# A nanobody against a DUF192 domain-containing protein, one design at a time

The target is a DUF192 domain-containing protein from Aeromicrobium, and the binder is a nanobody; residues are counted straight along each chain.

Target sequence: MTRLIVDGRDVAPVEIADTARSRRRGLLGRDGIDGALWLRPCRHVHGLRMRFDLDIAHVTRSGHVIAVDVLRRNRLGSFQRGTASIIEAERGAFEQWGLVAGSHVAAEPAS

Starting binder sequence: QVQLQESGGGLVQAGGSLRLSCAASGNPDDLRNMGWYRQAPGKEREFVAAILDGVEKIYADSVKGRFTISRDNAKNTVYLQMNSLKPEDTAVYYCASGNPDYWGQGTQVTVSS

Folding the sequences together gives this model.
């Protein structure tokens, strides 16, 4: 299982959505997620038809988090200049992981 | 600060059409994702249609095939073309922008049988 690394710390499992189908699917049809979904490439997301609220991180091509936000279900997402990919998780997860604007994130295989 | 102003509502017979407009002003980054929601009396506000990043269009199942969202970038205006209207489409229609959420004042659409 791939792991989400935040500032050098392994914090959670992460699923990579790197196909057009998986990016469009996102977390639709789910009641939650263990860890995170990393959509790449992706410039924006929305909460339309989602069953739960999300924490959203806007990530640059180099893995730097430029913004974090809460996306309530059935709401339009924001635009953040410089976004190359987006990490989604259940609302509240980023606080537990210490994932904030200014963090560096990576995806690494489990050891 | 974002400001959104809806217009184009009114009374129409079932099967008829209306075109709603949402004139928008404010920071362009806050206006890249825009959409329409509606609220009938005694019901929760529900999603109708959105245009994301100026190009991607998403519709609620109840309006798909009947409603079309579009955007005129020169006028910074989003439209909702509503065809084949039904009495259950009766609601106050709200224009909305992304997150943070900005909402217009609403425009009444009433579809009579």
């Amino acid at each position: 299982m791939t792991r989400l690394i935040v500032d050098g710390r392994d914090v959670a499992p992460v699923e990579i959505a790197d196909t057009a189908r998986s990016r469009r699917r996102g977390l639709l049809g789910r009641d939650g997620i263990d860890g995170a979904l990393w959509l790449r490439p992706c410039r924006h997301v929305h909460g339309l038809r989602m069953r739960f609220d999300l924490d959203i991180a806007h990530v640059t091509r180099s893995g730097h988090v430029i913004a974090v936000d809460v996306l309530r279900r059935n709401r339009l997402g924001s635009f953040q200049r410089g976004t190359a990919s987006i990490i989604e998780a259940e609302r509240g997860a980023f606080e537990q992981w210490g994932l904030v604007a200014g963090s560096h994130v990576a995806a690494e295989p489990a050891s | 600060q974002v400001q959104l102003q809806e217009s184009g509502g009114g009374l129409v017979q079932a099967g008829g059409s209306l075109r709603l407009s949402c004139a928008a002003s404010g920071n362009p980054d806050d206006l890249r994702n825009m959409g329409w929601y509606r609220q009938a009396p005694g019901k929760e506000r529900e999603f109708v249609a959105a245009i994301l990043d100026g190009v991607e269009k998403i519709y609620a199942d109840s309006v798909k095939g009947r409603f079309t969202i579009s955007r005129d970038n020169a006028k910074n205006t989003v439209y909702l073309q509503m065809n084949s209207l039904k009495p259950e489409d009766t609601a106050v229609y709200y224009c909305a922008s992304g997150n943070p959420d900005y909402w217009g004042q609403g425009t009444q659409v009433t579809v009579s049988s």

Every structure and every outcome below is a model's computed view of the interface, not a laboratory measurement.

## G to L at position 98

Problem: The starting binder is our first incumbent. Its G98, in CDR3, lightly touches the target's L76 and G77. What is the predicted net effect on binding when the incumbent is altered to carry L here?

Solution: A large predicted net loss. The model no longer places the binder with confidence, so there are no new contacts to read. A likely reason is size: glycine has no side chain, and leucine brings a bulky one to a close contact. The incumbent stays.

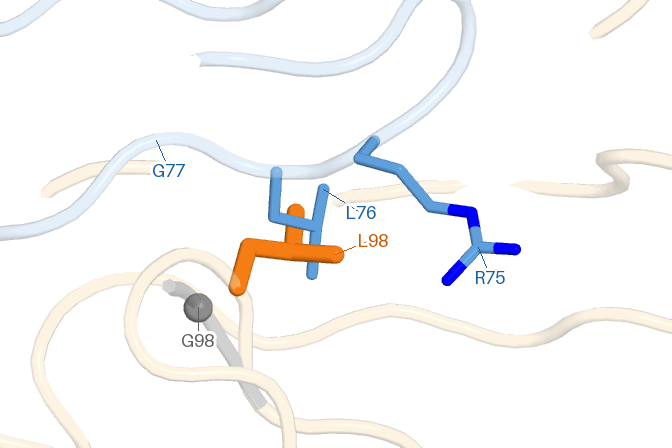
G to L at position 98, laid onto the earlier design's pose, with the old side chain in gray, the new one in orange and the target's R75, L76 and G77 in blue. The close-ups each come from a single predicted structure, whose polar contacts are dashed; some don't hold up in repeat predictions, and the text doesn't count them.

## R to Y at position 32

Problem: R32, in CDR1, packs against the target's F79. Does Y at position 32 make the predicted association less stable?

Solution: No, the predicted stability is about the same. Y32 still packs on F79. Perhaps an aromatic ring simply replaces the arginine's long chain as a partner for that phenylalanine. With no gain to keep, the incumbent stays.

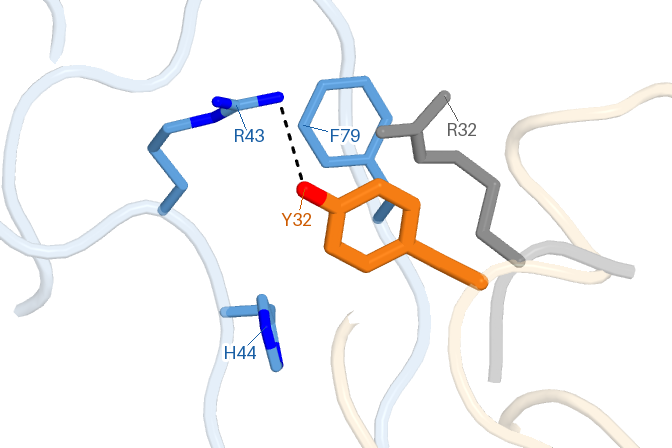
R to Y at position 32, with the target's R43, H44 and F79.

## G to D at position 35, D to E at position 53, D to N at position 101

Problem: Three mutations arrive together. G35 in CDR1 grazes the target's L76; D53 in CDR2 packs on H44; D101 in CDR3 packs on R75 and forms a salt bridge with it. After all three, how well is this binder predicted to bind?

Solution: Probably far less well than before. The model finds no placement it trusts, so the new side chains have no dependable contacts. One plausible contributor is charge: asparagine cannot keep the salt bridge that D101 makes. But the mutations came as a set, and none can be blamed alone. The incumbent stays.

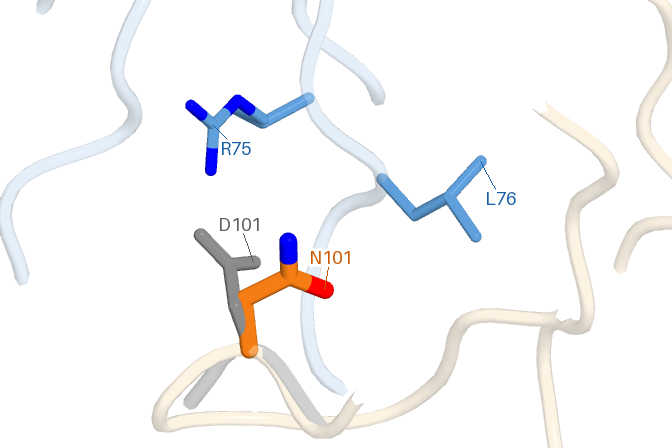
D to N at position 101, laid onto the earlier design's pose, with the target's R75 and L76.

## G to V at position 35, L to D at position 52, G to P at position 98

Problem: G35 and G98 both sit lightly near the target's L76, with G98 also near G77. L52, in CDR2, packs on H44 and H46. Would you label this triple variant a predicted gain, a loss or neutral?

Solution: A loss, and a large one, in the prediction. Again the binding pose dissolves. Trading greasy leucine for charged aspartate probably costs the packing on the two histidines, though both glycines changed too, so the blame is shared. The incumbent stays.

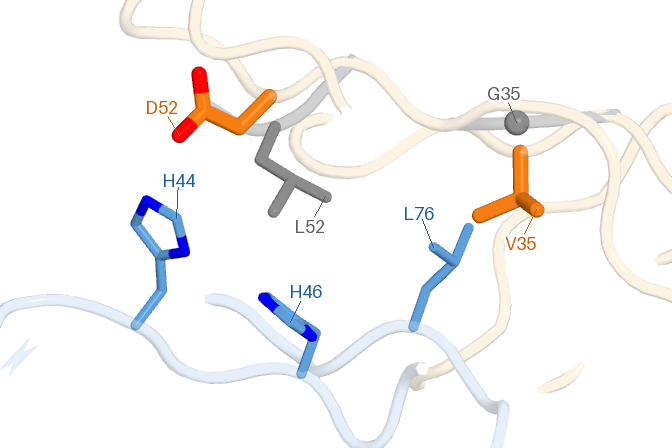
L to D at position 52 and G to V at position 35, laid onto the earlier design's pose, with the target's H44, H46 and L76.

## N to S at position 33, L to E at position 52

Problem: The side chain of N33, in CDR1, hydrogen-bonds to the backbone of the target's G77, while L52 packs on H44 and H46. With both mutated, is the binder predicted to become less sticky toward the target?

Solution: Yes, much less sticky. No reliable pose survives. As with aspartate, a charged glutamate is probably a poor substitute for leucine's greasy packing. Serine's shorter side chain may matter as well, and the pair cannot be separated. The incumbent stays.

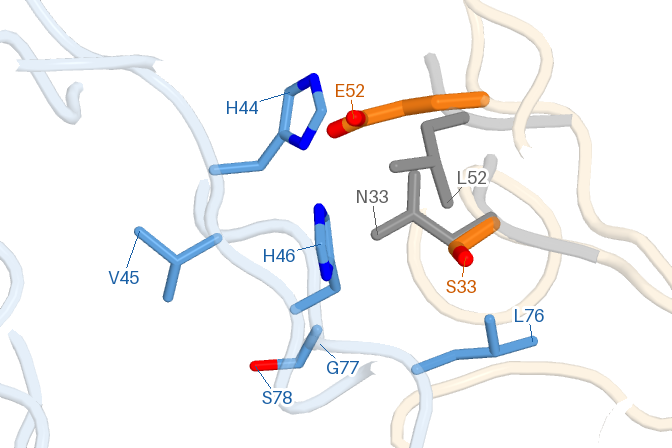
N to S at position 33 and L to E at position 52, laid onto the earlier design's pose, with the target's H44, V45, H46, L76, G77 and S78.

## L to F at position 52

Problem: Position 52 again, now alone. L52 packs on the target's H44 and H46. What is the predicted net effect of F here?

Solution: A large predicted net gain. F52 keeps both histidines and adds packing on L76. Nearby, Y37 now packs on N74, A50 packs on L76, and N99 gains a backbone-to-backbone hydrogen bond with L76; D53 gives up its packing on H44. The likely reason is that a larger, aromatic side chain covers more of this patch while staying greasy. F52 is carried forward in the new incumbent.

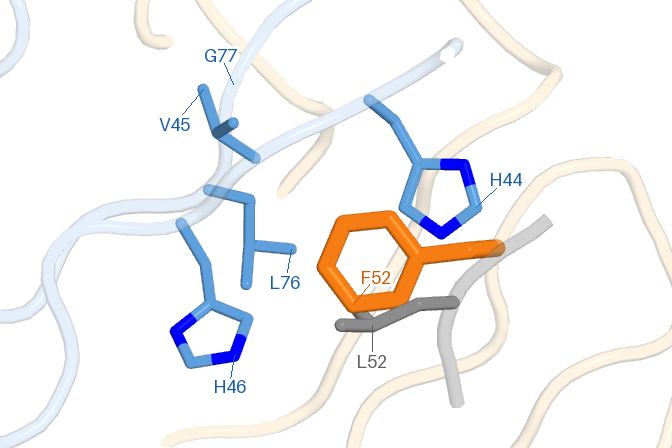
L to F at position 52, with the target's H44, V45, H46, L76 and G77.

## M to A at position 34, N to Q at position 99

Problem: M34, in CDR1, only brushes the target's L76. N99, in CDR3, is busier: its side chain hydrogen-bonds to the backbone of V70, its backbone bonds to that of L76, and it packs on G77 and S78. Does changing both make the predicted association less stable?

Solution: No, it becomes more stable in the prediction. Yet the contacts do not plainly say why. A34 still brushes L76, and Q99 keeps only light touches on R75 and S78, losing its hydrogen bonds. Elsewhere, N33 now packs on F79, which may help. Credit belongs to the pair, and both A34 and Q99 are carried forward.

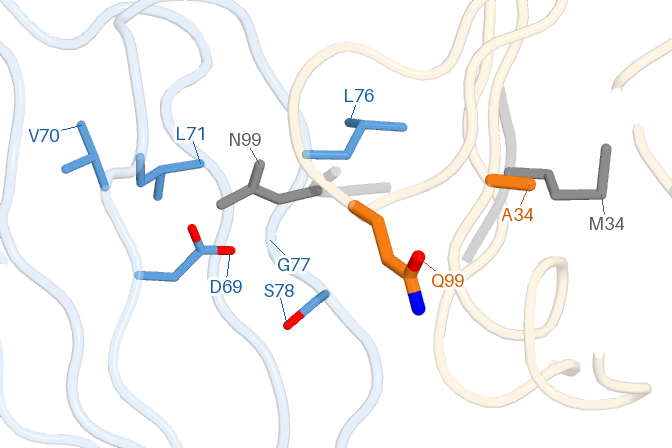
N to Q at position 99 and M to A at position 34, with the target's D69, V70, L71, L76, G77 and S78.

## A to M at position 34, I to D at position 58

Problem: The first mutation restores the original methionine where A34 brushes the target's L76. The second changes I58, in CDR2, which lies lightly against H46 and L48. After both, how well is the binder predicted to bind?

Solution: Probably far less well than before. D58 does form a salt bridge with the target's R49, and M34 brushes L76 as alanine did. But N33 loses its packing on F79 and its hydrogen bond to the backbone of S78. Perhaps one new charge pair does not repay the loss of a greasy side chain near H46 and L48, although the methionine may share the blame. The incumbent stays.

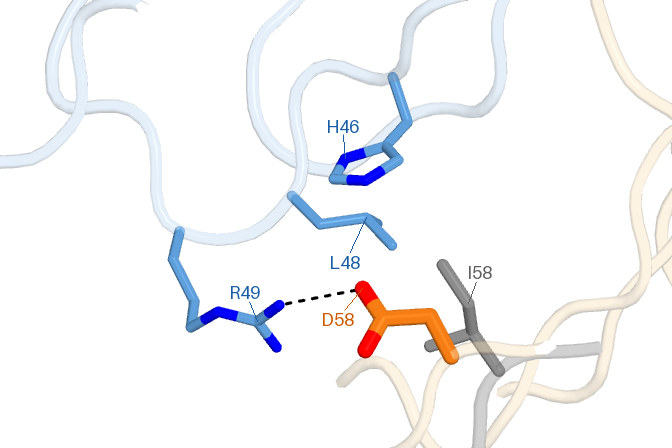
I to D at position 58, with the target's H46, L48 and R49.

## A to H at position 50, D to N at position 53, D to G at position 101

Problem: A50, in CDR2, packs on the target's L76. D53 lightly touches R43 and F79. D101 forms salt bridges with R72 and R75. Is this triple variant a predicted gain, a loss or neutral?

Solution: A large predicted loss, with no pose the model can stand behind. Two negative charges vanish from a neighborhood rich in target arginines, which probably hurts. Histidine's extra bulk at position 50 is another suspect, and the set does not tell us which matters most. The incumbent stays.

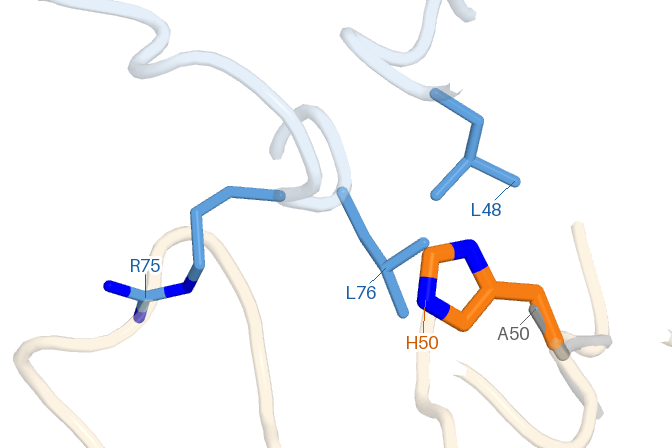
A to H at position 50, laid onto the earlier design's pose, with the target's L48, R75 and L76.

## R to A at position 32, G to N at position 54

Problem: R32 packs on the target's F79 but also sits near R81, a like charge. G54, in CDR2, has no steady contact with the target. With both changed, is the binder predicted to become less sticky?

Solution: No, it is about equally sticky in the prediction. A32 still packs on F79, and N54 still has no steady target contact. Perhaps losing the arginine's reach is offset by removing its like-charge neighbor. Neither mutation is carried forward; the incumbent stays.

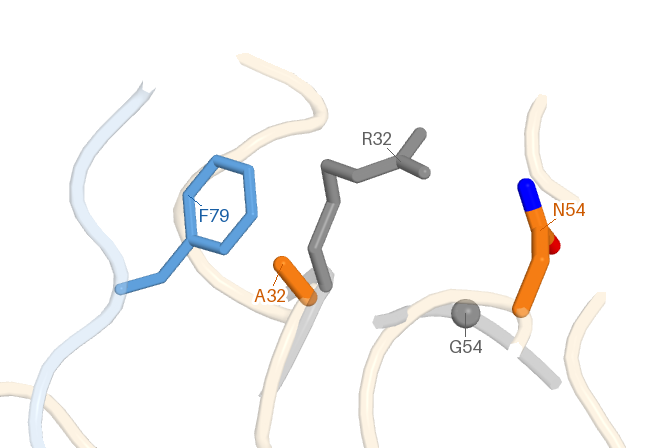
R to A at position 32 and G to N at position 54, with the target's F79.

## G to N at position 54, K to I at position 57, P to S at position 100

Problem: G54 and K57, both in CDR2, have no steady target contacts. P100, in CDR3, lightly touches the target's R75. What is the predicted net effect of changing all three?

Solution: A net gain in predicted binding. The backbone of S100 now hydrogen-bonds to R75. Q99 packs on S78 and its side chain hydrogen-bonds to the backbone of F79, while V55 packs on H44. D101 loses its salt bridge with R75. The firmer CDR3 contacts may explain the gain, but N54 and I57, still without steady contacts, cannot be ruled in or out. All three mutations are carried forward.

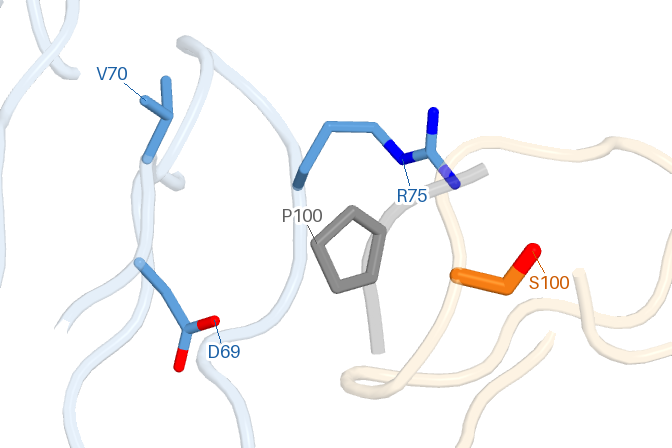
P to S at position 100, with the target's D69, V70 and R75.

## G to I at position 35, A to S at position 50, S to T at position 97

Problem: G35 grazes the target's L76, A50 packs on that same leucine, and S97, in CDR3, lightly touches R75. Do these three mutations make the predicted association less stable?

Solution: Yes, far less stable. The model loses its grip on the pose. Isoleucine's bulk in place of glycine is a reasonable suspect, but the serine and threonine changed at the same time. The incumbent stays.

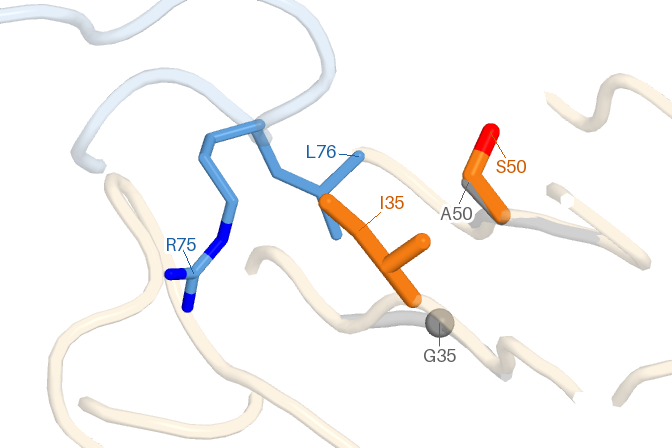
G to I at position 35 and A to S at position 50, laid onto the earlier design's pose, with the target's R75 and L76.

## F to N at position 52, D to S at position 101

Problem: F52 packs on the target's H44, H46 and L76. D101 holds a salt bridge with R72, and its backbone hydrogen-bonds to R75. After both mutations, how well is the binder predicted to bind?

Solution: Probably far less well than before, with no trustworthy placement left. Asparagine is smaller and polar, so it probably cannot replace the phenylalanine's broad packing; serine also lacks the charge for the salt bridge. Which loss weighs more remains open. The incumbent stays.

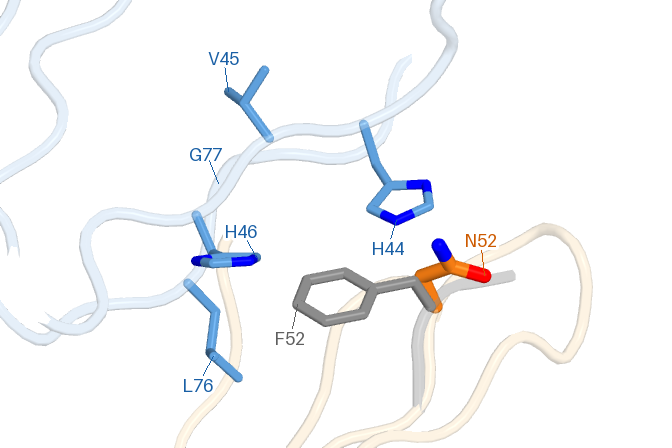
F to N at position 52, laid onto the earlier design's pose, with the target's H44, V45, H46, L76 and G77.

## Q to L at position 99

Problem: Q99 packs on the target's S78 and F79, and its side chain hydrogen-bonds to the backbone of F79. Leucine is of similar size but greasy. Is this single mutation a predicted gain, a loss or neutral?

Solution: A plain predicted loss. L99 still packs on S78, but both the packing on F79 and the hydrogen bond are gone. The likely reason is polarity: leucine's side chain cannot make a hydrogen bond. The incumbent stays.

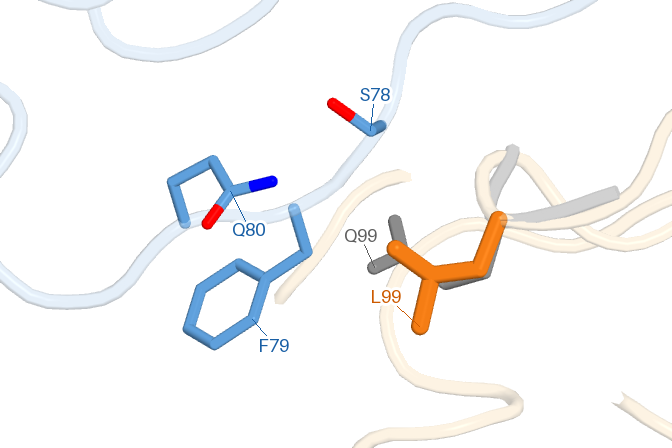
Q to L at position 99, with the target's S78, F79 and Q80.

## F to S at position 52, D to E at position 53, D to E at position 101

Problem: F52 packs on the target's H44, H46 and L76. D53 now forms a salt bridge with R43 and packs on F79. D101 pairs with R72 and hydrogen-bonds to R75 through its backbone. With all three altered, is the binder predicted to become less sticky?

Solution: Yes, very much less sticky, and no pose can be relied on. Both glutamates keep their negative charge, so charge alone does not explain the fall. Serine's small, polar side chain probably gives up most of the packing of F52, though the longer acids may also fit poorly. The incumbent stays.

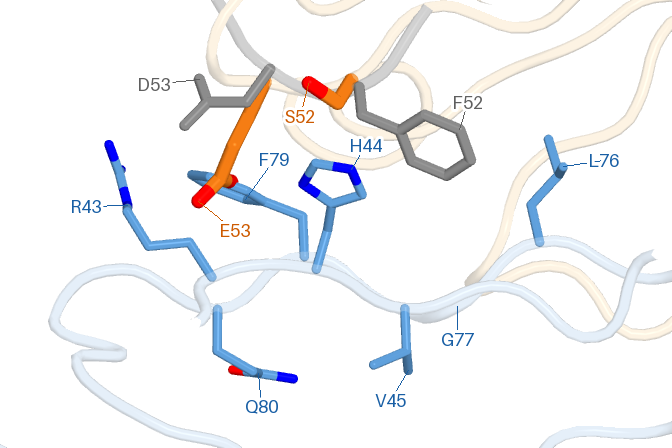
F to S at position 52 and D to E at position 53, laid onto the earlier design's pose, with the target's R43, H44, V45, L76, G77, F79 and Q80.

## R to K at position 32, I to V at position 58, S to V at position 97

Problem: These look like modest changes. R32 packs on the target's F79 near the like-charged R81, I58 packs on H46, and S97 lightly touches R75. What is the predicted net effect?

Solution: A large predicted net loss. K32 keeps the same contacts as arginine, V58 only brushes H46 and L48, and V97 loses steady contact. Q99 swaps its packing on S78 for L71, with hydrogen bonds to D69 and the backbone of V70. N33 loses its bond to the backbone of S78, and V55 its packing on H44. Valine's smaller size at position 58 may weaken the packing there, but the contacts do not single out a culprit. The incumbent stays.

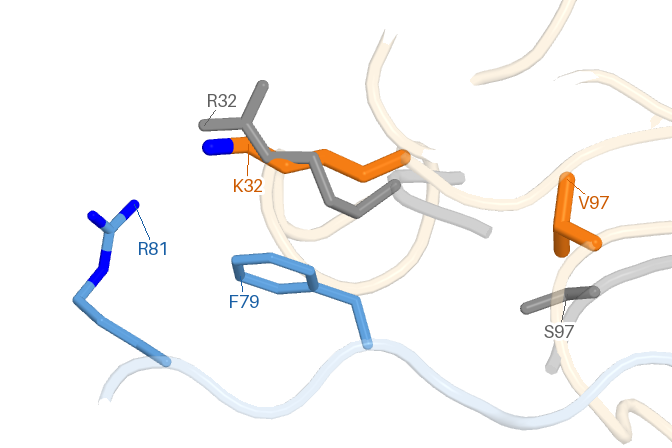
R to K at position 32 and S to V at position 97, with the target's F79 and R81.

## G to V at position 35

Problem: Position 35 finally changes by itself. G35 only grazes the target's L76. Does V make the predicted association less stable?

Solution: Yes, far less stable, and the confident pose disappears. With nothing else altered, the loss belongs to this mutation. Size is the likely reason: even a modest side chain seems too much where glycine has none. The incumbent stays.

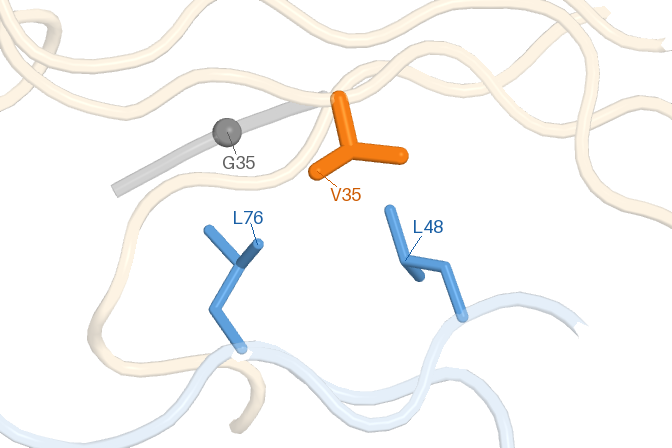
G to V at position 35, with the target's L48 and L76.

## R to D at position 32

Problem: R32 packs on the target's F79 and sits near R81, a like charge. Aspartate reverses the binder's charge. After this mutation, how well is the binder predicted to bind?

Solution: Probably far less well than before. That may surprise you, since a negative charge near R81 sounds helpful. D32 still packs on F79 but shows no salt bridge. The contacts do not explain so large a drop; one possibility is that another negative charge sits badly beside the binder's own D29 and D30. The incumbent stays.

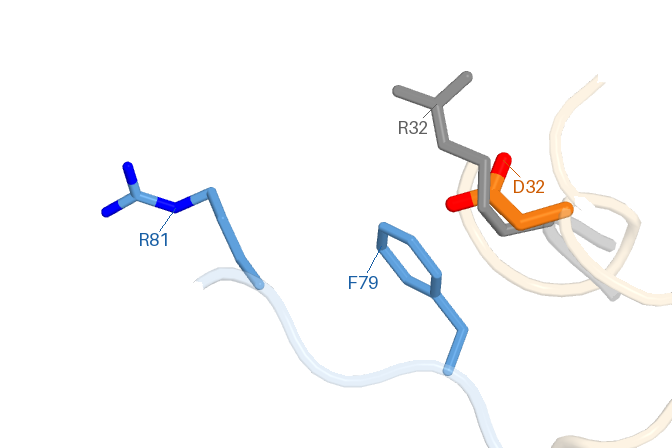
R to D at position 32, with the target's F79 and R81.

## The final design

The best design overall is therefore the incumbent that carries F52, A34, Q99, N54, I57 and S100. It is predicted to bind far better than the starting binder, with a confidently modelled interface.

Final binder sequence: QVQLQESGGGLVQAGGSLRLSCAASGNPDDLRNAGWYRQAPGKEREFVAAIFDNVEIIYADSVKGRFTISRDNAKNTVYLQMNSLKPEDTAVYYCASGQSDYWGQGTQVTVSS

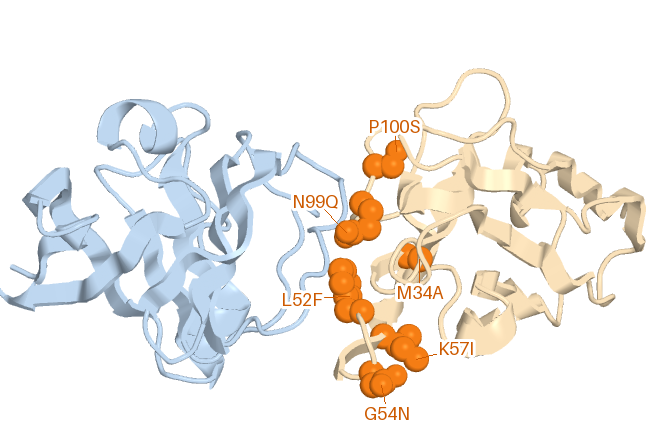
The whole final complex, with the target in pale blue, the binder in pale orange and the side chains that differ from the start shown as orange spheres.

## What this target wants from a binder

The predictions favor a large, greasy, aromatic side chain at position 52, over the target's H44, H46 and L76. F is the clear choice over L; D, E, N and S all appear in failing designs, though always with other mutations.

At position 99, they favor a polar side chain that can reach the backbone of F79. Q does better than L in a direct comparison, while its advantage over N is tied to the change at position 34.

Glycine looks essential at position 35, where V alone is ruinous, and at position 98, where L alone is too. Avoid adding bulk at either.

Around the target's arginines, the predictions favor keeping the acids: D101 near R72 and R75, and D53 near R43. Every design that alters them fails, even with E, but never in isolation. D29, paired with R81, was not tested. A small residue at position 50 and a greasy one at position 58 also seem wise, with the same doubt about combined changes.

Position 32 is more forgiving. Y is neutral alone and A is neutral alongside N54, so packing on F79 does not demand arginine; D, however, is to be avoided. Finally, S100 adds a backbone hydrogen bond to R75 and belongs to a favorable set, but its own share of that gain is unknown.